# Substitutions in a nanobody designed against a bacterial dimethyladenosine transferase

Target, a bacterial dimethyladenosine transferase: MSHHQVSRSIVIEAPAEQIFDVLASPRRHPLFDGSGSVRGVVAGPERLSLGATFGMEMRMGLPYRMTNRVVEFEDGRLITWRHMGAHRWRWELEPRSDGTTLVTETFDYSYSGTLLYQLVGAPARNARAIEQTLPRLKRLVEEGTADPEG

Starting nanobody, numbered sequentially along the chain: QVQLQESGGGLVQAGGSLRLSCTASGRTFLIKGMGWFRQAPGKDREFVAAIALSSGRTDNAGSVKGRFTISRDNAKNTVYLQMNSLKPEDTAVYYCAAVVRFPGPDGGYGEYWGQGTQVTVSS

Every structure and outcome here was a computational prediction, with nothing measured at the bench.

## Mutant 1: R101->M

The first substitution replaced R101 in CDR3 with methionine. The starting nanobody could not be placed reliably on the target, so the arginine had no assignable partners. Introduced into this design, R101->M produced no net change in predicted binding. The methionine lay against target R125, but removing the positive charge was apparently not enough to help. The starting sequence remained the working design.

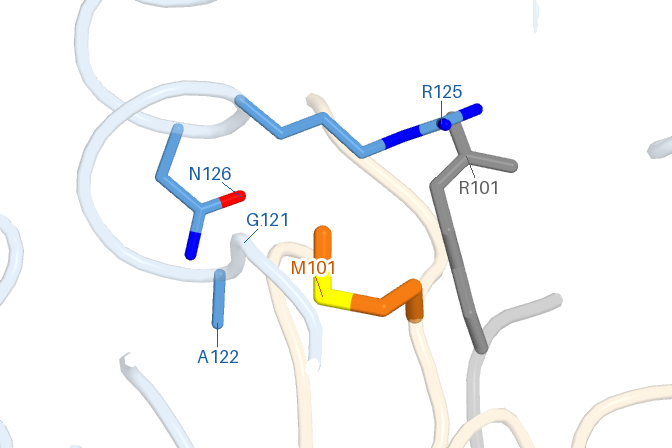
R101->M near target G121, A122, R125 and N126, with the old side chain in gray, the new one in orange and target residues in blue. Dashes in these pictures mark polar contacts in a single prediction; the text goes by what most predictions agree on, which may be fewer bonds.

## Mutant 2: G35->S/E111->Q/Y112->I

This mutant added a small hydroxyl side chain in CDR1, and in CDR3 neutralized an acid and exchanged an aromatic ring for a branched chain. None of the old residues had defined contacts. The computed binding call for the combination was a loss, and it was dropped. The nanobody still had no settled orientation, so contacts could not explain the result.

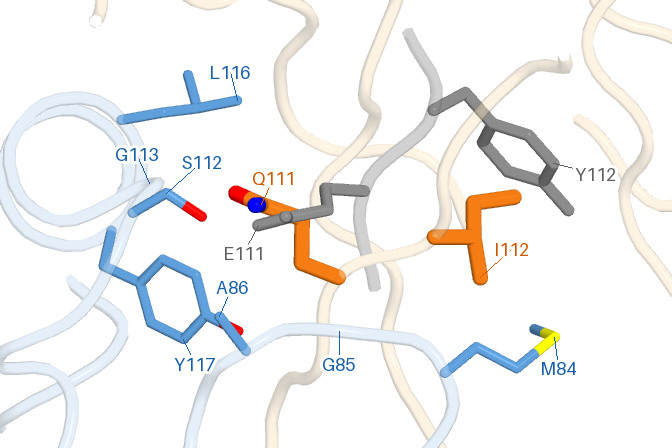
E111->Q/Y112->I with target M84, G85, A86, S112, G113, L116 and Y117.

## Mutant 3: G33->R

G33 in CDR1, also without known partners, became a long, charged arginine. Engineered into the working design, G33->R was predicted to loosen binding. Again no trustworthy complex emerged to show why, and the glycine stayed.

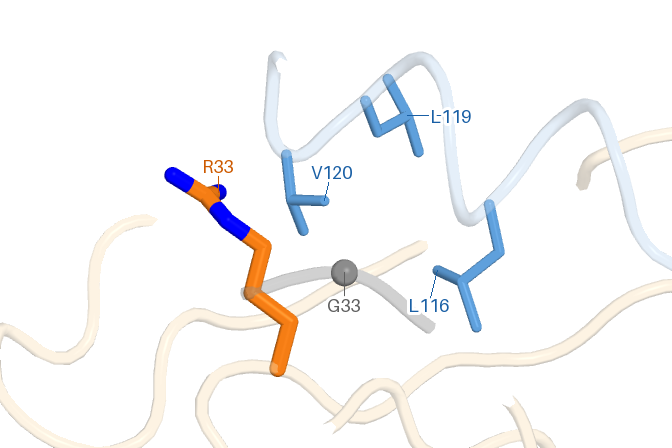
G33->R with target L116, L119 and V120.

## Mutant 4: R101->D/P105->S/D106->F

Three CDR3 residues with no established contacts changed together: the charge at 101 was reversed, a proline became serine, and an aspartate became phenylalanine. Introduced into the working design, the set produced a gain in predicted binding and was carried forward.

The nanobody now had a defined position. Its D101 formed a salt bridge with target R125, while S105 only brushed the surface. F106 settled among target H29, F32, D33, W81, W91 and T133, and its backbone hydrogen-bonded to D33. A phenyl ring plausibly suited this largely aromatic patch better than a carboxylate, which target D33 could repel, although the mutant did not separate the three substitutions.

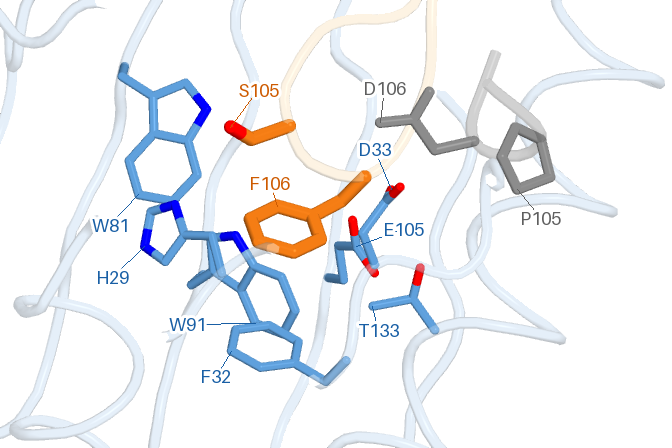
D106->F/P105->S, with the old binder laid onto the new pose, near target H29, F32, D33, W81, W91, E105 and T133.

## Mutant 5: S105->P/G110->A

In CDR3, position 105 returned to proline and G110 acquired a methyl group. The serine had grazed target H29, D33, V38, M56 and W89, and the glycine had lain loosely by target M84, H87 and Y117. The computed binding call for the pair was a gain, and both entered the working design.

P105 rested against target V38, M56 and M58, and A110 against M84, while binder F29 lost contact with target L62. Both substitutions offered nonpolar surface to methionines, and both could have stiffened the loop, so either might have been responsible.

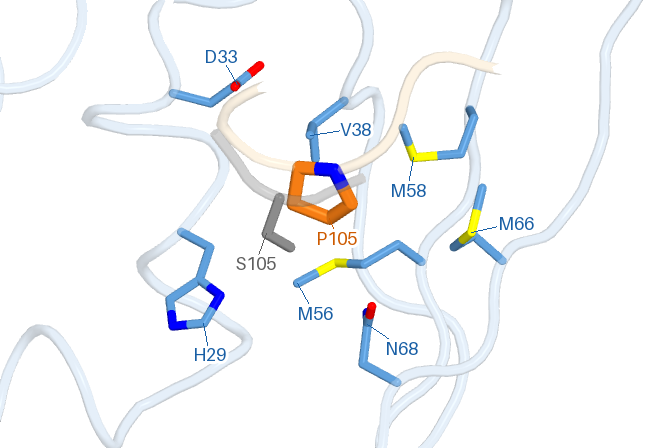
S105->P among target H29, D33, V38, M56, M58, M66 and N68.

## Mutant 6: F106->I/G108->Q/E111->L

All three sites lay in CDR3. F106 had occupied the target's aromatic patch, and the G108 backbone had hydrogen-bonded to target N126. E111 had contacted target G85 and Y117, with hydrogen bonds to Y117 and the A86 backbone. Engineered into the working design, the substitutions loosened modelled binding and were discarded.

I106 only skimmed the patch, Q108 made glancing contact with target H83 and W89, and L111 met target A86 without the glutamate's hydrogen bonds. Nearby contacts rearranged, and binder P103 lost its backbone bond to target Y64. The missing ring and the missing polar bonds were both credible causes.

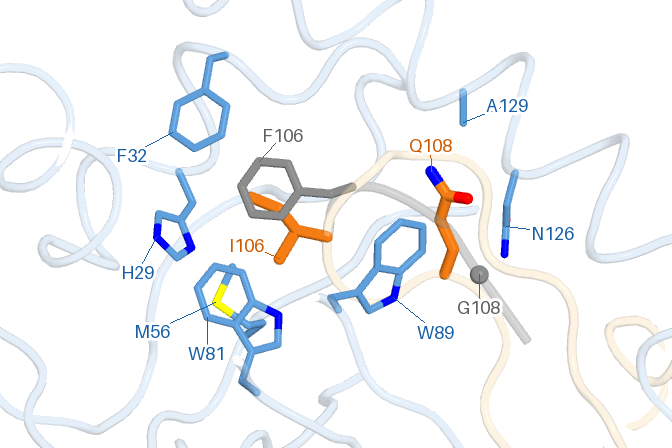
F106->I/G108->Q with target H29, F32, M56, W81, W89, N126 and A129.

## Mutant 7: R27->Y/F102->T/Y109->T

Here CDR1 gained an aromatic residue and CDR3 gave up two. R27 had just reached target Y64, and F102 had lain against target Y64, M66 and M84. Y109 had contacted target Y117, A122 and R125, with a backbone hydrogen bond to H87. Introduced together, the substitutions produced no net change in predicted binding and were not kept.

The nanobody shifted, bringing its Y27, F29 and L30 against target Y64. T102 hydrogen-bonded to that same tyrosine and T109 to target N126, while binder P103 and P105 gave up contacts. The new interactions may simply have offset the lost ones.

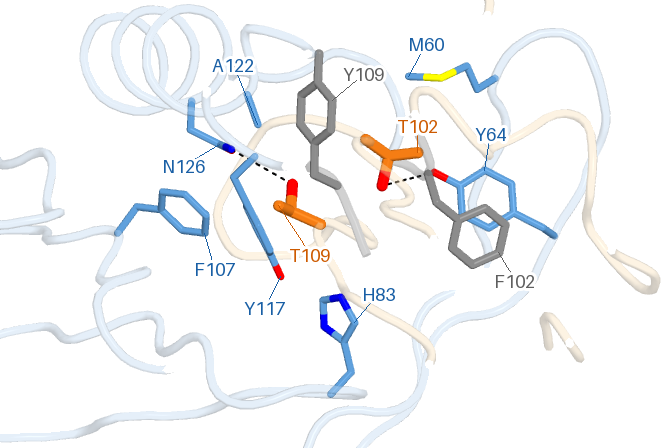
Y109->T/F102->T with target M60, Y64, H83, F107, Y117, A122 and N126.

## Mutant 8: D101->R

This substitution restored the original CDR3 arginine, removing an aspartate that had touched target M60 and formed a salt bridge with R125. The computed binding call for D101->R was a large gain, and the mutant became the working design.

R101 hydrogen-bonded to the backbone of target S35 and lay along R125 despite their like charges. Binder R27 also gained hydrogen bonds to the target backbone at L62 and P63, though P105 and F106 shed some packing. Arginine's reach and the accompanying CDR1 contacts probably outweighed the salt bridge. The starting design had carried R101 without a defined complex, so its value seemed to depend on the rest of CDR3.

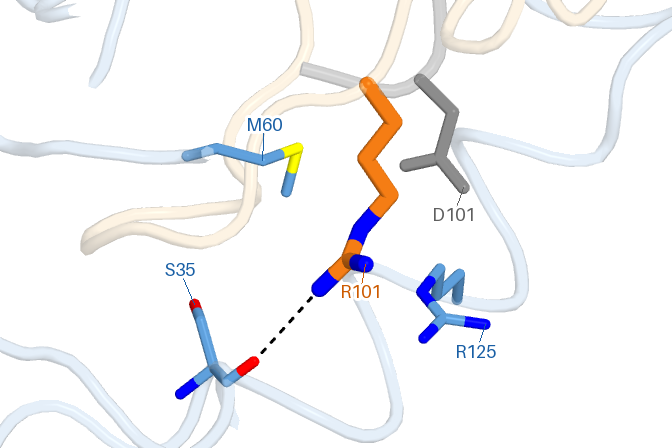
D101->R with target S35, M60 and R125.

## Mutant 9: F106->L

By now the F106 ring in CDR3 sat against target H29, W81 and W89, and its backbone hydrogen-bonded to D33, S35 and W89. Engineered into the working design, F106->L was predicted to loosen binding, so phenylalanine was retained.

Leucine preserved the backbone bonds but kept close packing only with target W81. With this position tested alone, hydrophobicity looked insufficient: the patch seemed to prefer a broad, flat ring, consistent with the poor contact made earlier by isoleucine.

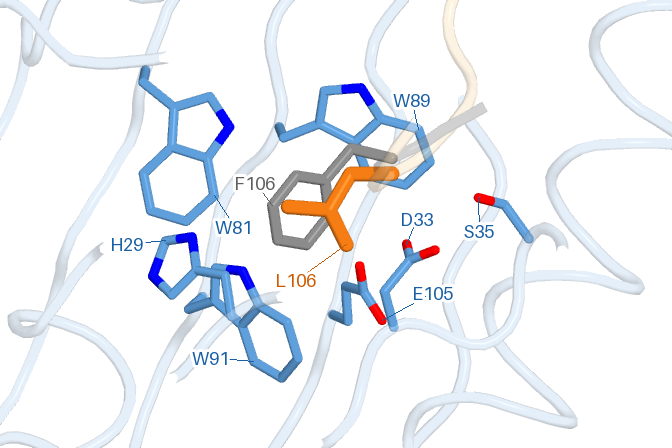
F106->L among target H29, D33, S35, W81, W89, W91 and E105.

## Mutant 10: A98->F

A98, at the base of CDR3, had made only marginal contact with target L116. Introducing phenylalanine there produced a loss in predicted binding, and the working design stood. The ring engaged L116 no better, although binder F106 regained packing with target D33. The contacts did not explain the loss; the added bulk may have disturbed the base of the loop.

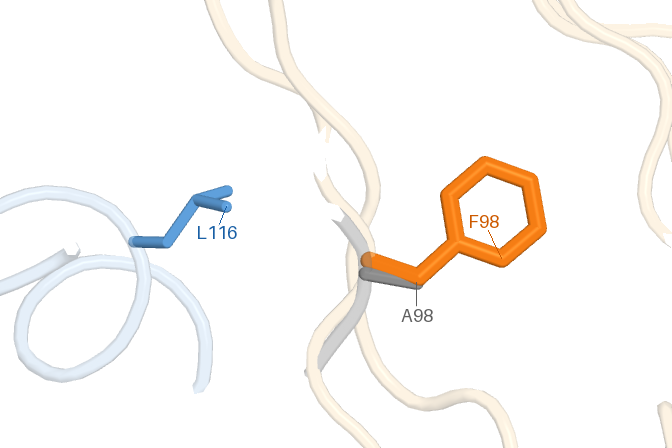
A98->F beside target L116.

## Mutant 11: G108->P

G108 in CDR3 had been in light contact with target M66 and H83. The computed binding call for G108->P was no change, and glycine was kept.

Proline fitted more closely against both residues. Binder R101 gained a hydrogen bond to target S37, and P103 reached target R39 and M58. However, F106 lost its backbone bond to target W89, and Y109 came away from target R125. The loop apparently accommodated proline by trading one set of contacts for another.

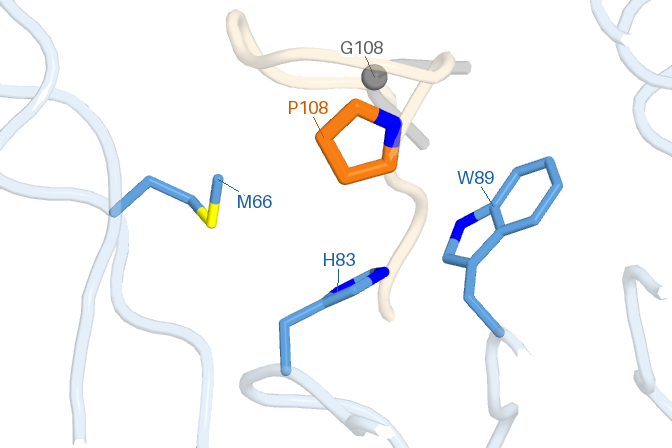
G108->P with target M66, H83 and W89.

## Mutant 12: A98->Y

The CDR3 alanine at the edge of target L116 was next replaced with tyrosine. Engineered into the working design, A98->Y loosened modelled binding and was set aside.

Tyrosine also merely grazed L116. New contacts appeared elsewhere, including binder P103 with target Y64 and binder W113 with target S112, so the interface gave no clear reason. Taken with the phenylalanine result, this suggested that position 98 tolerated large rings poorly.

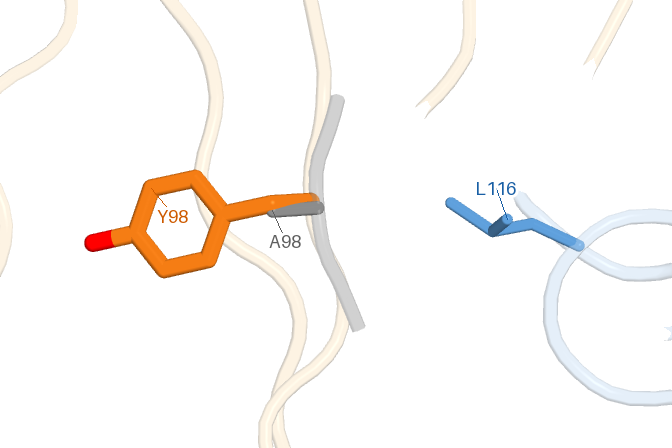
A98->Y beside target L116.

## Mutant 13: F29->S

F29 in CDR1, which had leaned on target M60, became a small, polar serine. Introduced into the working design, F29->S produced a gain in predicted binding and was adopted.

Serine made no persistent contact with the target, so direct interactions did not account for the gain. Removing the ring perhaps let CDR1 or the neighboring CDR3 sit more comfortably.

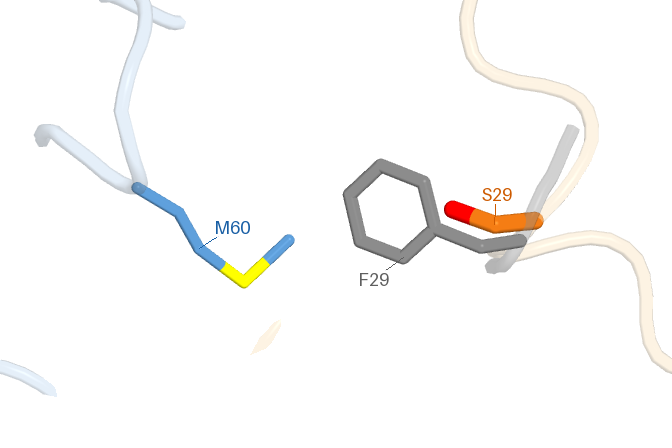
F29->S beside target M60.

## Mutant 14: G104->I

G104, between the CDR3 prolines, had passed lightly over target D33, S35, M58 and M66. The computed binding call for G104->I was a large loss, leaving the working design unchanged.

Isoleucine did nestle against target M56, M58 and M66, and its neighbors gained some packing. But the backbone hydrogen bonds from binder P103 to target Y64 and from F106 to target S35 disappeared, as did the contact of P105 with target M66. A β-branched residue probably distorted a turn that glycine allowed, at a cost the extra hydrophobic contact could not repay.

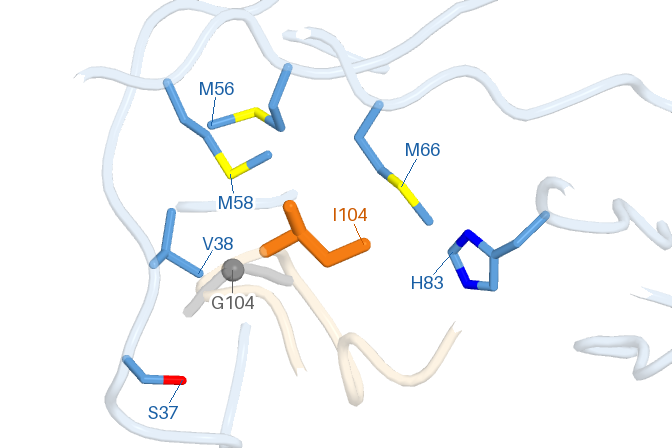
G104->I among target S37, V38, M56, M58, M66 and H83.

## Mutant 15: Y109->D

Y109 in CDR3 had spread across the target's helical residues Y117, A122, R125 and N126. Engineered into the working design, Y109->D was predicted to loosen binding greatly, and it was rejected.

Aspartate formed a salt bridge with target R125, a hydrogen bond to N126, and backbone bonds to H83 and H87. The ring's packing was gone, however, and binder R27 lost contacts at target L62 and P63. The polar bonds likely failed to pay for desolvating a carboxylate. Neutral threonine had been tolerated here, though with other substitutions and a shifted pose, so the charge may have mattered as much as the missing ring.

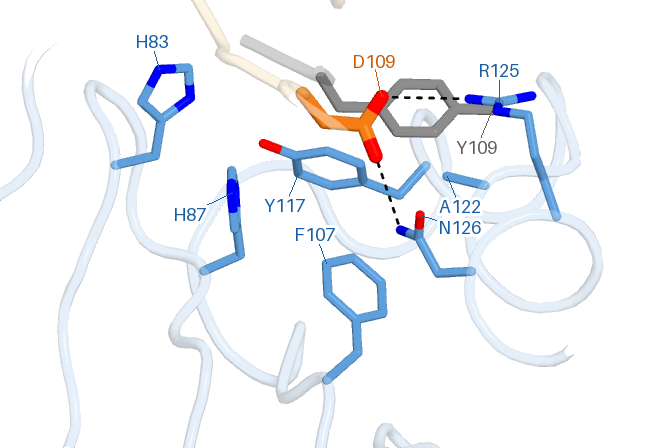
Y109->D with target H83, H87, F107, Y117, A122, R125 and N126.

## The final design and the target's preferences

The best design was mutant 13: QVQLQESGGGLVQAGGSLRLSCTASGRTSLIKGMGWFRQAPGKDREFVAAIALSSGRTDNAGSVKGRFTISRDNAKNTVYLQMNSLKPEDTAVYYCAAVVRFPGPFGGYAEYWGQGTQVTVSS

It differed from the start by F29->S/D106->F/G110->A, since positions 101 and 105 had reverted. Its predicted binding was far better than that of the start, and its interface was modelled with confidence.

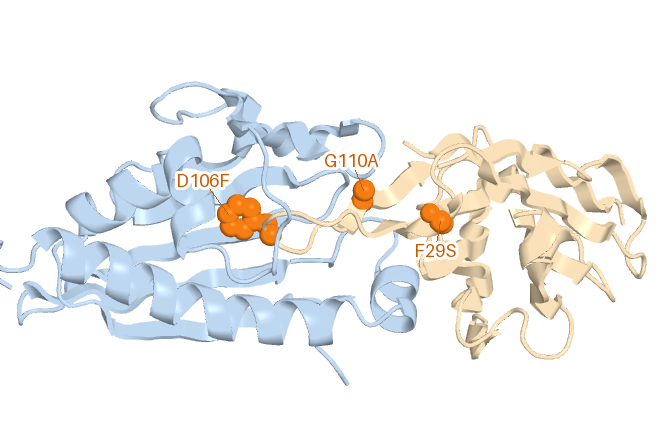
The whole final complex, with the target in pale blue, the binder in pale orange and side chains that differ from the start as orange spheres.

The predictions favored an interface carried mainly by CDR3. They preferred an aromatic ring at binder position 106, against target H29, W81, H83 and W89, with the local backbone bonded to D33, S35 and W89. Glycine suited 104, while F102, P103, P105 and A110 supplied nonpolar surface to a methionine-rich face. With that loop in place, arginine was strongly preferred over aspartate at 101. Tyrosine served at 109, and glutamate at 111 provided hydrogen bonds to target A86, S112 and Y117, though it was never tested alone.

Outside CDR3, binder R27 bonded to the target backbone at L62 and P63, and serine was favored over phenylalanine at 29. Binder K32, F37, F47, A52 and R57, none of them varied, covered the target's hydrophobic helical residues L115, L116, L119 and V120.

The predictions argued against large rings at binder position 98, branched bulk at 104, an aliphatic replacement at 106, and aspartate at 101 or 109, even where it formed a salt bridge with target R125.